# Minibinder swaps against a DUF433 domain

The target is a DUF433 domain-containing protein from a Vulcanimicrobiota bacterium.

Target sequence: MQIDLRSEDELTLERARRALGTEGDSETGRALLALFARISAAIDQGSVVSFLPGDDPRAVDAVPEITSAIRPESRYRFLVHVPHQWRKQLSIKGHRITAGQLVASMEANDWTIDEAASQFELDPLAVAEALDYVARNRSLVDAEAAEDWRRAEPRITHRAPAHR

Starting minibinder: SKREELIEKAYDILDKYEENGGEVDEELAEEMKELDREILKLMDKEGEFEGELSELFNKVAEILLKAIQ

Co-folded model of the target and the binder:
Amino acid sequence: MQIDLRSEDELTLERARRALGTEGDSETGRALLALFARISAAIDQGSVVSFLPGDDPRAVDAVPEITSAIRPESRYRFLVHVPHQWRKQLSIKGHRITAGQLVASMEANDWTIDEAASQFELDPLAVAEALDYVARNRSLVDAEAAEDWRRAEPRITHRAPAHR
Amino acid sequence: SKREELIEKAYDILDKYEENGGEVDEELAEEMKELDREILKLMDKEGEFEGELSELFNKVAEILLKAIQ
């Protein structure tokens, strides 16, 4: 198995090797996957990731970013995960569009929340959640938009519509 | 059908884009925005498209996003 790493990834991998007590990259990688599997299983069963600063349990610092990275829908009322061959971003509950598609359309058309809600017959709160989700997950949303564009690439410009 | 109408619109827009040498003027940008709205609404009602309409939609969306940056 080959994995391309950036230079900052090498530093993270070395830190993981030391913390987990592993030898070499393969053992470290397996240990990291096992740790992620444990965290993911706990989150799937209803746990959340939190930090407890010091000894004061009343100062629990929930880290919703970690839980949301594994179960992003847990943060939202109006967004859901829809299984897809390669897309991971959330979709609008009860609709067949992704949060990213809705927000991209809002940006292209310069819509307010209320205008977008009217266009797609959505609760304005669903639109607000889509905006929040895209803001928190910009890299994922942009990568998936680029993948959509890549998949549209072949031969489209030399085809004539059959009914022209 | 609405699908066939949007496919024809997309090809007309892409033809104009190539005739402009890859430039997106204000009028063409508005046509692309309108197409974006119409296809996304149809996708919401009927589900994600496969094939020609999906490919055309994604191509127009890529051009539009690059033009408005």

All structures here come from models, and the effects on binding are predicted from those modelled interfaces rather than measured.

## Helix 3 and its neighbours

The first candidate swaps E62->W in binder helix 3, where the glutamate rests against target W149, close to the like charge of target E153. The swap is predicted to impair binding, and the starting design remains the incumbent. The complex cannot be modelled reliably, so it is unclear why removing a possible repulsion fails to help.

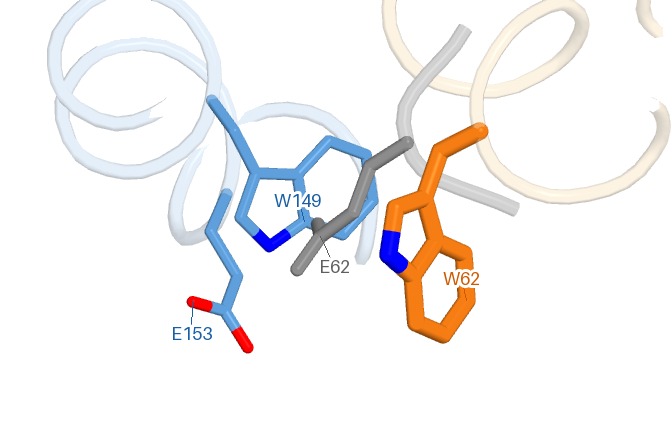
Binder swap E62->W near target W149 and E153, with the old side chain gray, the new one orange and target residues blue. Here and below, any dashes link polar atoms that lie close in one sampled model; only those that persist from model to model count as bonds in the text.

K59->M replaces a helix 3 lysine that leans on target I156. Predicted binding is essentially unchanged, and K59 stays. Methionine keeps a long, greasy side chain without the charge, but its placement is too uncertain to interpret.

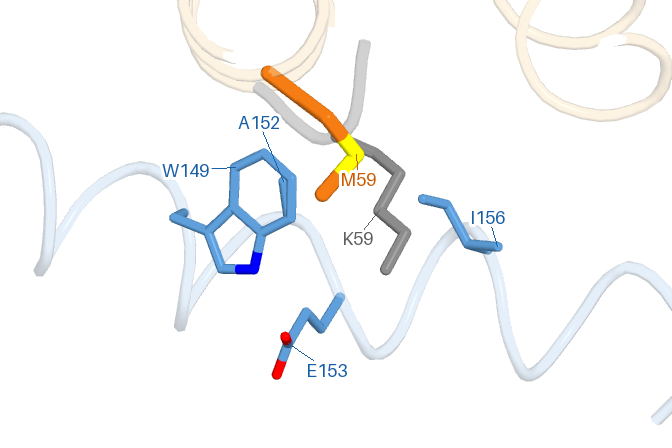
K59->M with target W149, A152, E153 and I156.

The next candidate combines R37->F, E48->K and L65->F. In helix 2, R37 hydrogen-bonds to target N109 and lies against W111. Loop residue E48 hydrogen-bonds to target H84 and forms a salt bridge with R87, though it also sits near the like-charged D148. L65, in helix 3, touches target W149. The set scores below the incumbent and is dropped. No dependable binding geometry emerges, and the cost cannot be assigned to any one swap.

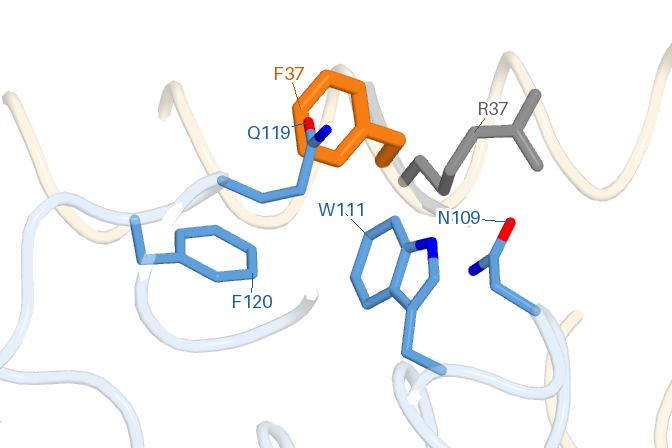
R37->F with target N109, W111, Q119 and F120.

E55->A shortens a helix 3 residue that lies across target A152 and I156. This is predicted to strengthen binding greatly, and the candidate becomes the incumbent. The binder shifts, bringing A55 against target W149. Binder Y11, D36 and L40 gain close contact with target I156, S105 and L102, respectively. R37 loses its hydrogen bond to target N109, and E48 leaves both its salt bridge and its like-charged neighbour. A small side chain probably lets helix 3 settle more snugly, improving the fit well beyond the swapped position.

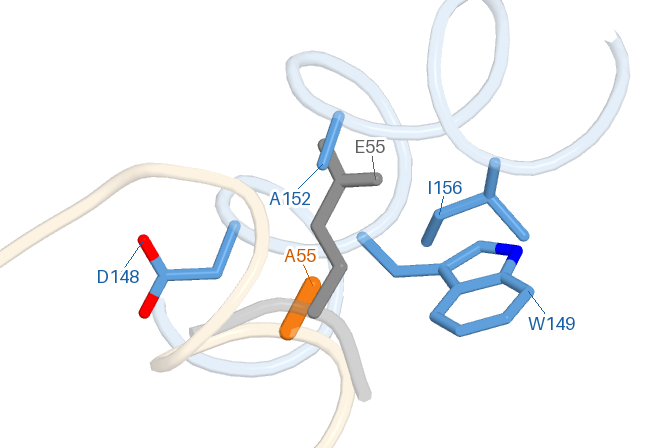
E55->A with target D148, W149, A152 and I156, the old binder overlaid on the new pose.

F57->Y adds a hydroxyl to the helix 3 ring that sits against target Q101. Predicted binding is sharply reduced, so F57 is kept. The tyrosine only grazes target Q101 and S105, and the binder moves again. Y11 and L40 lose their contacts with target I156 and L102, F49 loses a backbone hydrogen bond to target R87, and E48 returns to its earlier charged neighbours. The hydroxyl may not fit here, undoing part of the arrangement reached with A55.

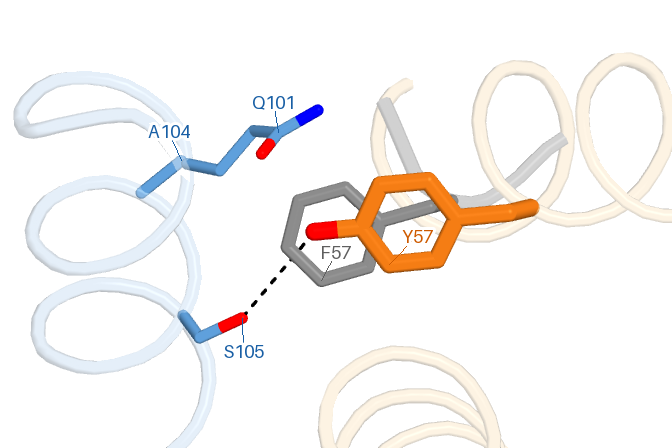
F57->Y with target Q101, A104 and S105.

## The loop and the helix 3 face

In the loop between helices 2 and 3, F49->S removes a ring that contacts target H84, R87 and R96, at a residue whose backbone also hydrogen-bonds to R87. The swap is predicted to be neutral, and the incumbent stands. Serine makes no persistent contact with the target, which suggests that the ring contributes little overall.

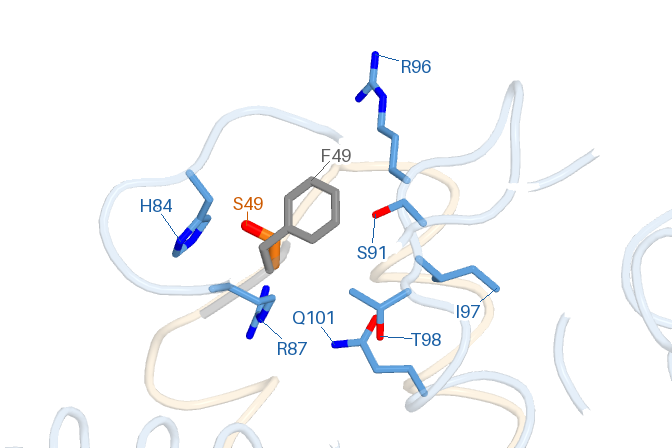
F49->S among target H84, R87, R96, I97 and Q101.

Near the end of helix 3, L65->I changes a leucine that now rests on target E107. The candidate scores above the incumbent and replaces it. Isoleucine reaches both E107 and A108 of the target, and binder I68 also comes against A108. With size and hydrophobicity preserved, the likely advantage is shape: branching nearer the backbone seems to suit this stretch of target helix.

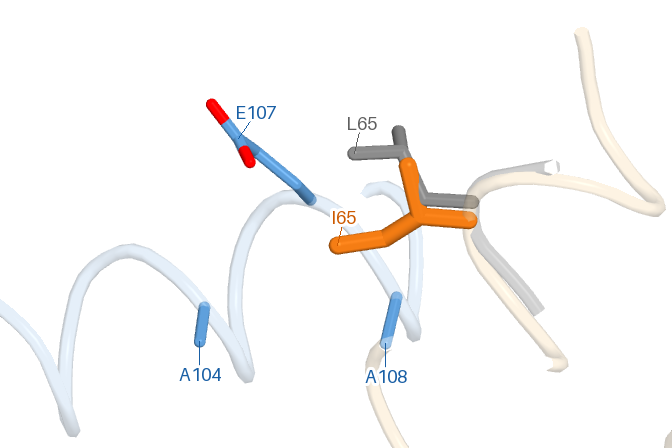
L65->I with target A104, E107 and A108.

A55->K puts a long, positive side chain where alanine meets target W149. It is predicted to weaken binding severely, and A55 stays. Lysine lies across target A152 and I156, as the original glutamate did, and salt bridges rearrange: binder E52 trades target R159 for R155, while binder D15 picks up R159. Long residues of either charge fare much worse than alanine, so size is probably what matters here.

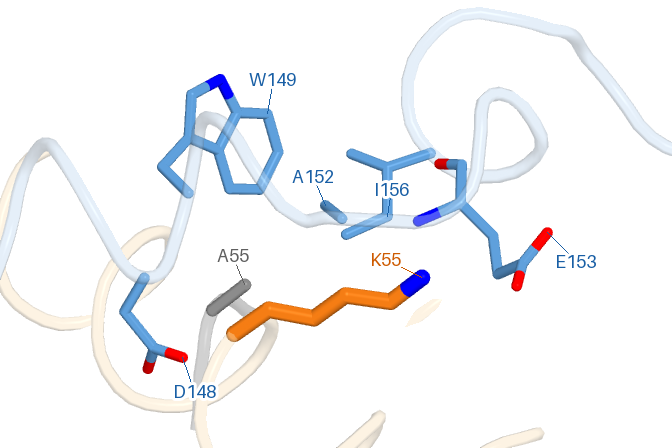
A55->K with target D148, W149, A152, E153 and I156.

## Helix 2 and surrounding positions

L40->N, G51->A and I68->V are tested together. L40, in helix 2, nestles among target I97, Q101, L102 and F120. Loop residue G51 brushes target D148 and A152, and I68 touches target A108. The combination is predicted to be strongly deleterious and is discarded. Its position on the target is poorly defined. A polar amide in L40's largely hydrophobic pocket is a plausible liability, but the other swaps could contribute.

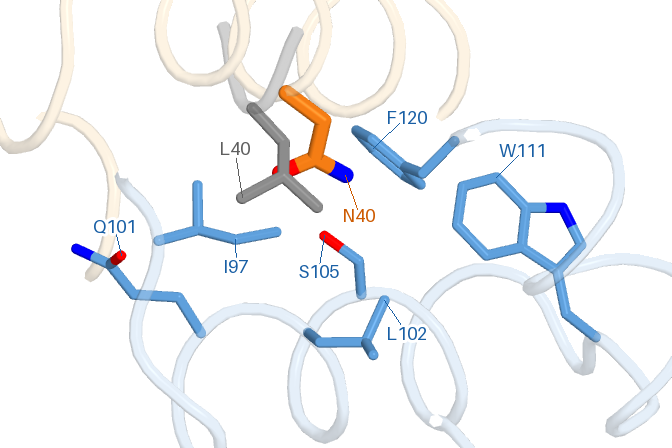
L40->N modelled onto the earlier pose, with target I97, Q101, L102 and F120.

Another candidate joins L40->A with K41->R and E48->Y. Next to the pocket-filling L40, binder K41 hydrogen-bonds to target Q119 and lies along F120, while E48 no longer has a lasting target partner. This set scores far below the incumbent, which is retained. The model gives no trustworthy arrangement. Alanine could leave the pocket underfilled, although its effect is not separated from the others.

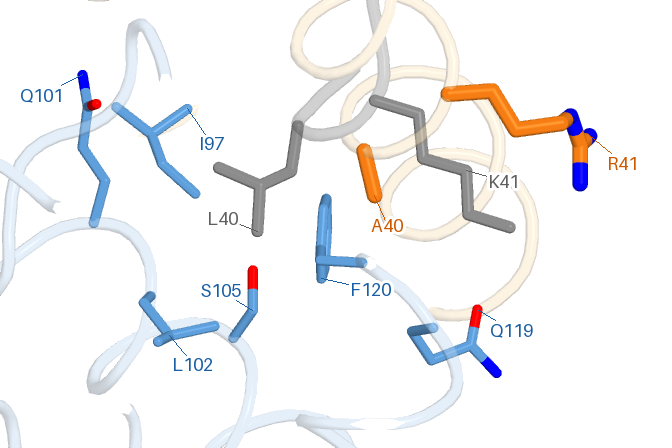
L40->A and K41->R modelled onto the earlier pose, with target I97, L102, Q119 and F120.

L64->Y enlarges a helix 3 residue that sits on target A108. Predicted binding is greatly reduced, so the leucine remains. Tyrosine still touches A108, but binder I68 no longer does. K45 also loses its backbone hydrogen bond to target R96, while R37 regains a hydrogen bond to target N109. The larger ring may crowd the end of helix 3 and disturb the fit farther away.

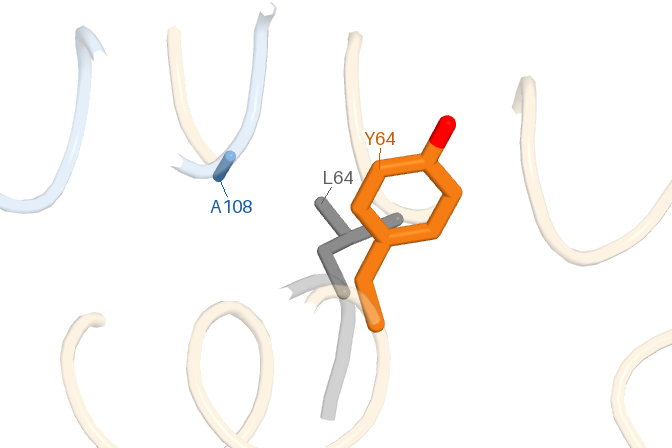
L64->Y beside target A108.

Back in helix 2, M43->Y replaces a methionine that only skims target R96, I97 and Q101. The swap is predicted to impair binding heavily and is not kept. Tyrosine makes the same faint contacts, and the differences appear elsewhere. Binder A55 slips from target W149 to I156, Y11 exchanges I156 for a hydrogen bond to the backbone of target H158, and E52 loses its salt bridge to target R159. The rigid ring may alter how the helices sit without adding useful contact.

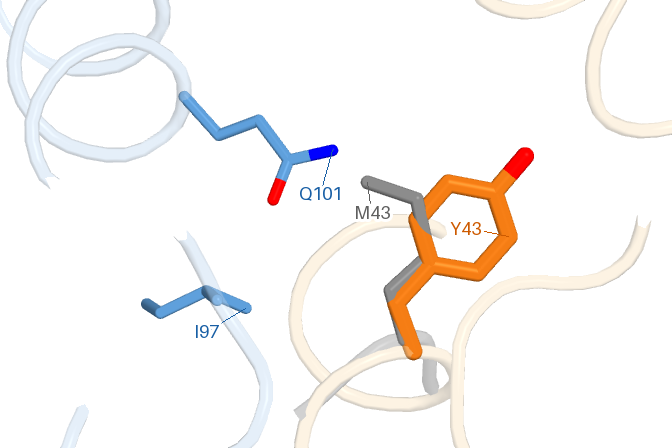
M43->Y with target I97 and Q101.

L40->V, on its own, trims the leucine held by target I97, Q101, L102 and F120. It is predicted to weaken binding, and the incumbent holds. Valine keeps I97 and F120 but falls short of Q101 and L102. Binder M43 and F57 gain contact with target Q101 and A104, whereas K41 and I68 lose target F120 and A108. Hydrophobicity alone seems insufficient: the pocket appears to need leucine's reach, consistent with the combinations containing N40 and A40.

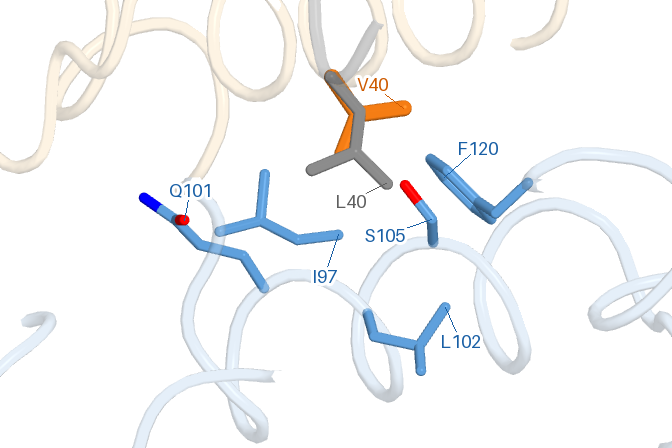
L40->V with target I97, Q101, L102, S105 and F120.

D36->S, G47->E and N58->R span helix 2, the loop and helix 3. D36 hydrogen-bonds to target S105 and N109, G47 lightly touches target R96, and N58 rests on target A145 while hydrogen-bonding to D148. Together they are predicted to be highly deleterious, and none is carried forward. E47 gains a salt bridge with target R96, but K45 loses its backbone bond to that residue. S36 gives up the aspartate's hydrogen bonds, and R58 loses the bond to D148 and approaches the like charge of target R138. These costs probably outweigh the new pairing, though their individual shares are unknown.

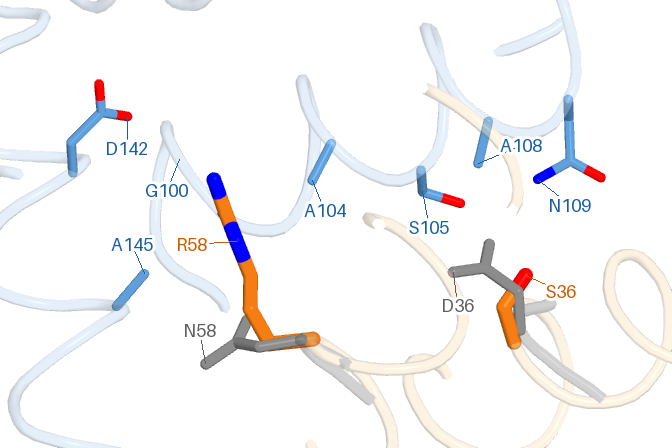
N58->R and D36->S with target S105, N109, D142 and A145.

## The edges of the interface

A29->K, F49->S and I68->N come as one candidate. Neither A29 in helix 2 nor F49 in the loop has a consistent target contact in the incumbent, while I68 lies against target A108. The set is predicted to improve binding and becomes the new incumbent. K29 makes no regular contact, S49 forms a backbone hydrogen bond to target R87, and N68 hydrogen-bonds to the backbone of target E107 and A108. Binder E52 loses its salt bridge to target R159. Asparagine may satisfy exposed backbone groups at the end of the target helix. However, it is not tested alone, and the neutral result for F49->S comes from an earlier incumbent, so the credit stays with the set.

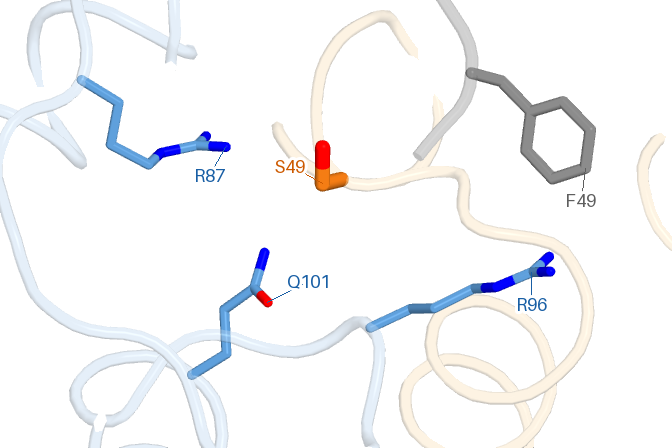
F49->S with target R87, R96 and Q101, the old binder overlaid on the new pose.

E50->D shortens a loop residue that hydrogen-bonds to target W86. Predicted binding is about the same, and E50 is retained. Aspartate hydrogen-bonds to target H84 instead and nestles against H84 and W86, while binder L40 loses touch with target L102. The loop appears to accommodate either acid by changing partners.

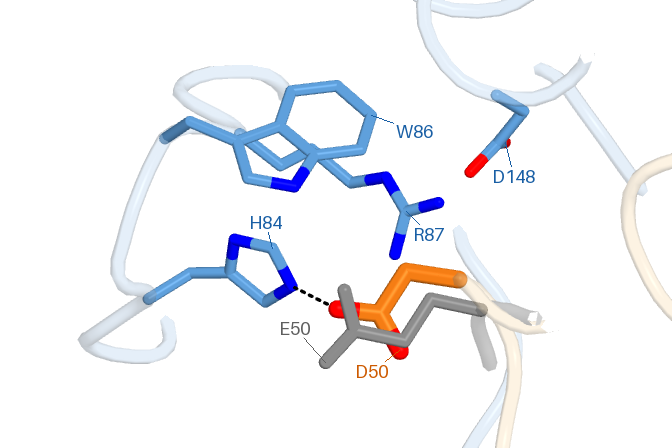
E50->D with target H84, W86, R87 and D148.

E52->L removes the charge from a helix 3 residue that lies along target R155 and forms a salt bridge with it. The candidate scores level with the incumbent and is not adopted. Leucine contacts target R155 and I156, while binder E8 loses its salt bridge to target R159 and L40 loses target L102. The added nonpolar contact may roughly offset these losses.

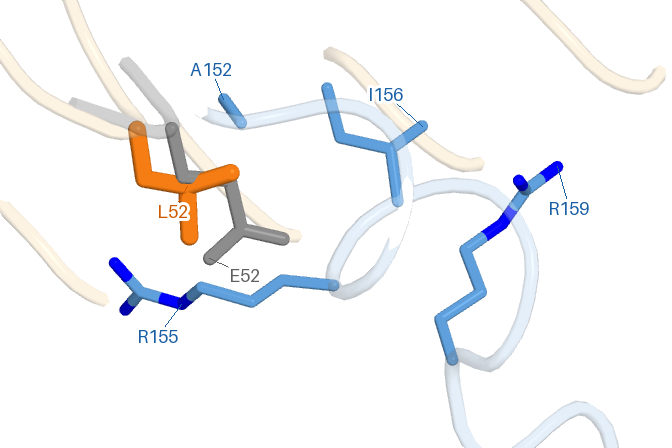
E52->L with target A152, R155, I156 and R159.

## What the target favors

The best design overall carries A29->K, F49->S, E55->A, L65->I and I68->N. It scores far above the starting design, and its interface is modelled with confidence.

Final minibinder: SKREELIEKAYDILDKYEENGGEVDEELKEEMKELDREILKLMDKEGESEGELSALFNKVAEILIKANQ

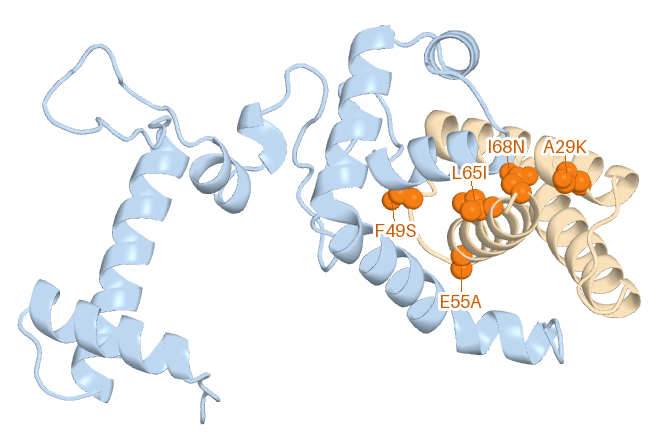
The final complex, with the target pale blue, the binder pale orange and side chains that differ from the start shown as orange spheres.

On helix 2, the predictions favor leucine at position 40, reaching target I97, Q101, L102 and F120. Polar residues flank it: D36 bonds to target S105 and N109, K41 to Q119, and D44 to H95 and the R96 backbone. These polar contacts appear in the final model, but no single swap tests them.

On helix 3, the predictions favor a small residue at 55 against target W149, phenylalanine at 57 against Q101 and A104, leucine at 64 against A108, and isoleucine at 65 against E107 and A108. N58 bonds to target D148, and N68, supported only as part of a combination, bonds to the target backbone. From helix 1, binder Y11 and E8 engage the region of target I156 and R159. Positions 49, 50, 52 and 59 tolerate the alternatives tried.

The predictions argue against long charged side chains at 55, a shorter one at 40, tyrosine at 43, 57 or 64, and, with less structural evidence, tryptophan at 62. In these models, the target mainly rewards side chains sized to let both helices sit close, and extra bulk tends to cost contacts elsewhere.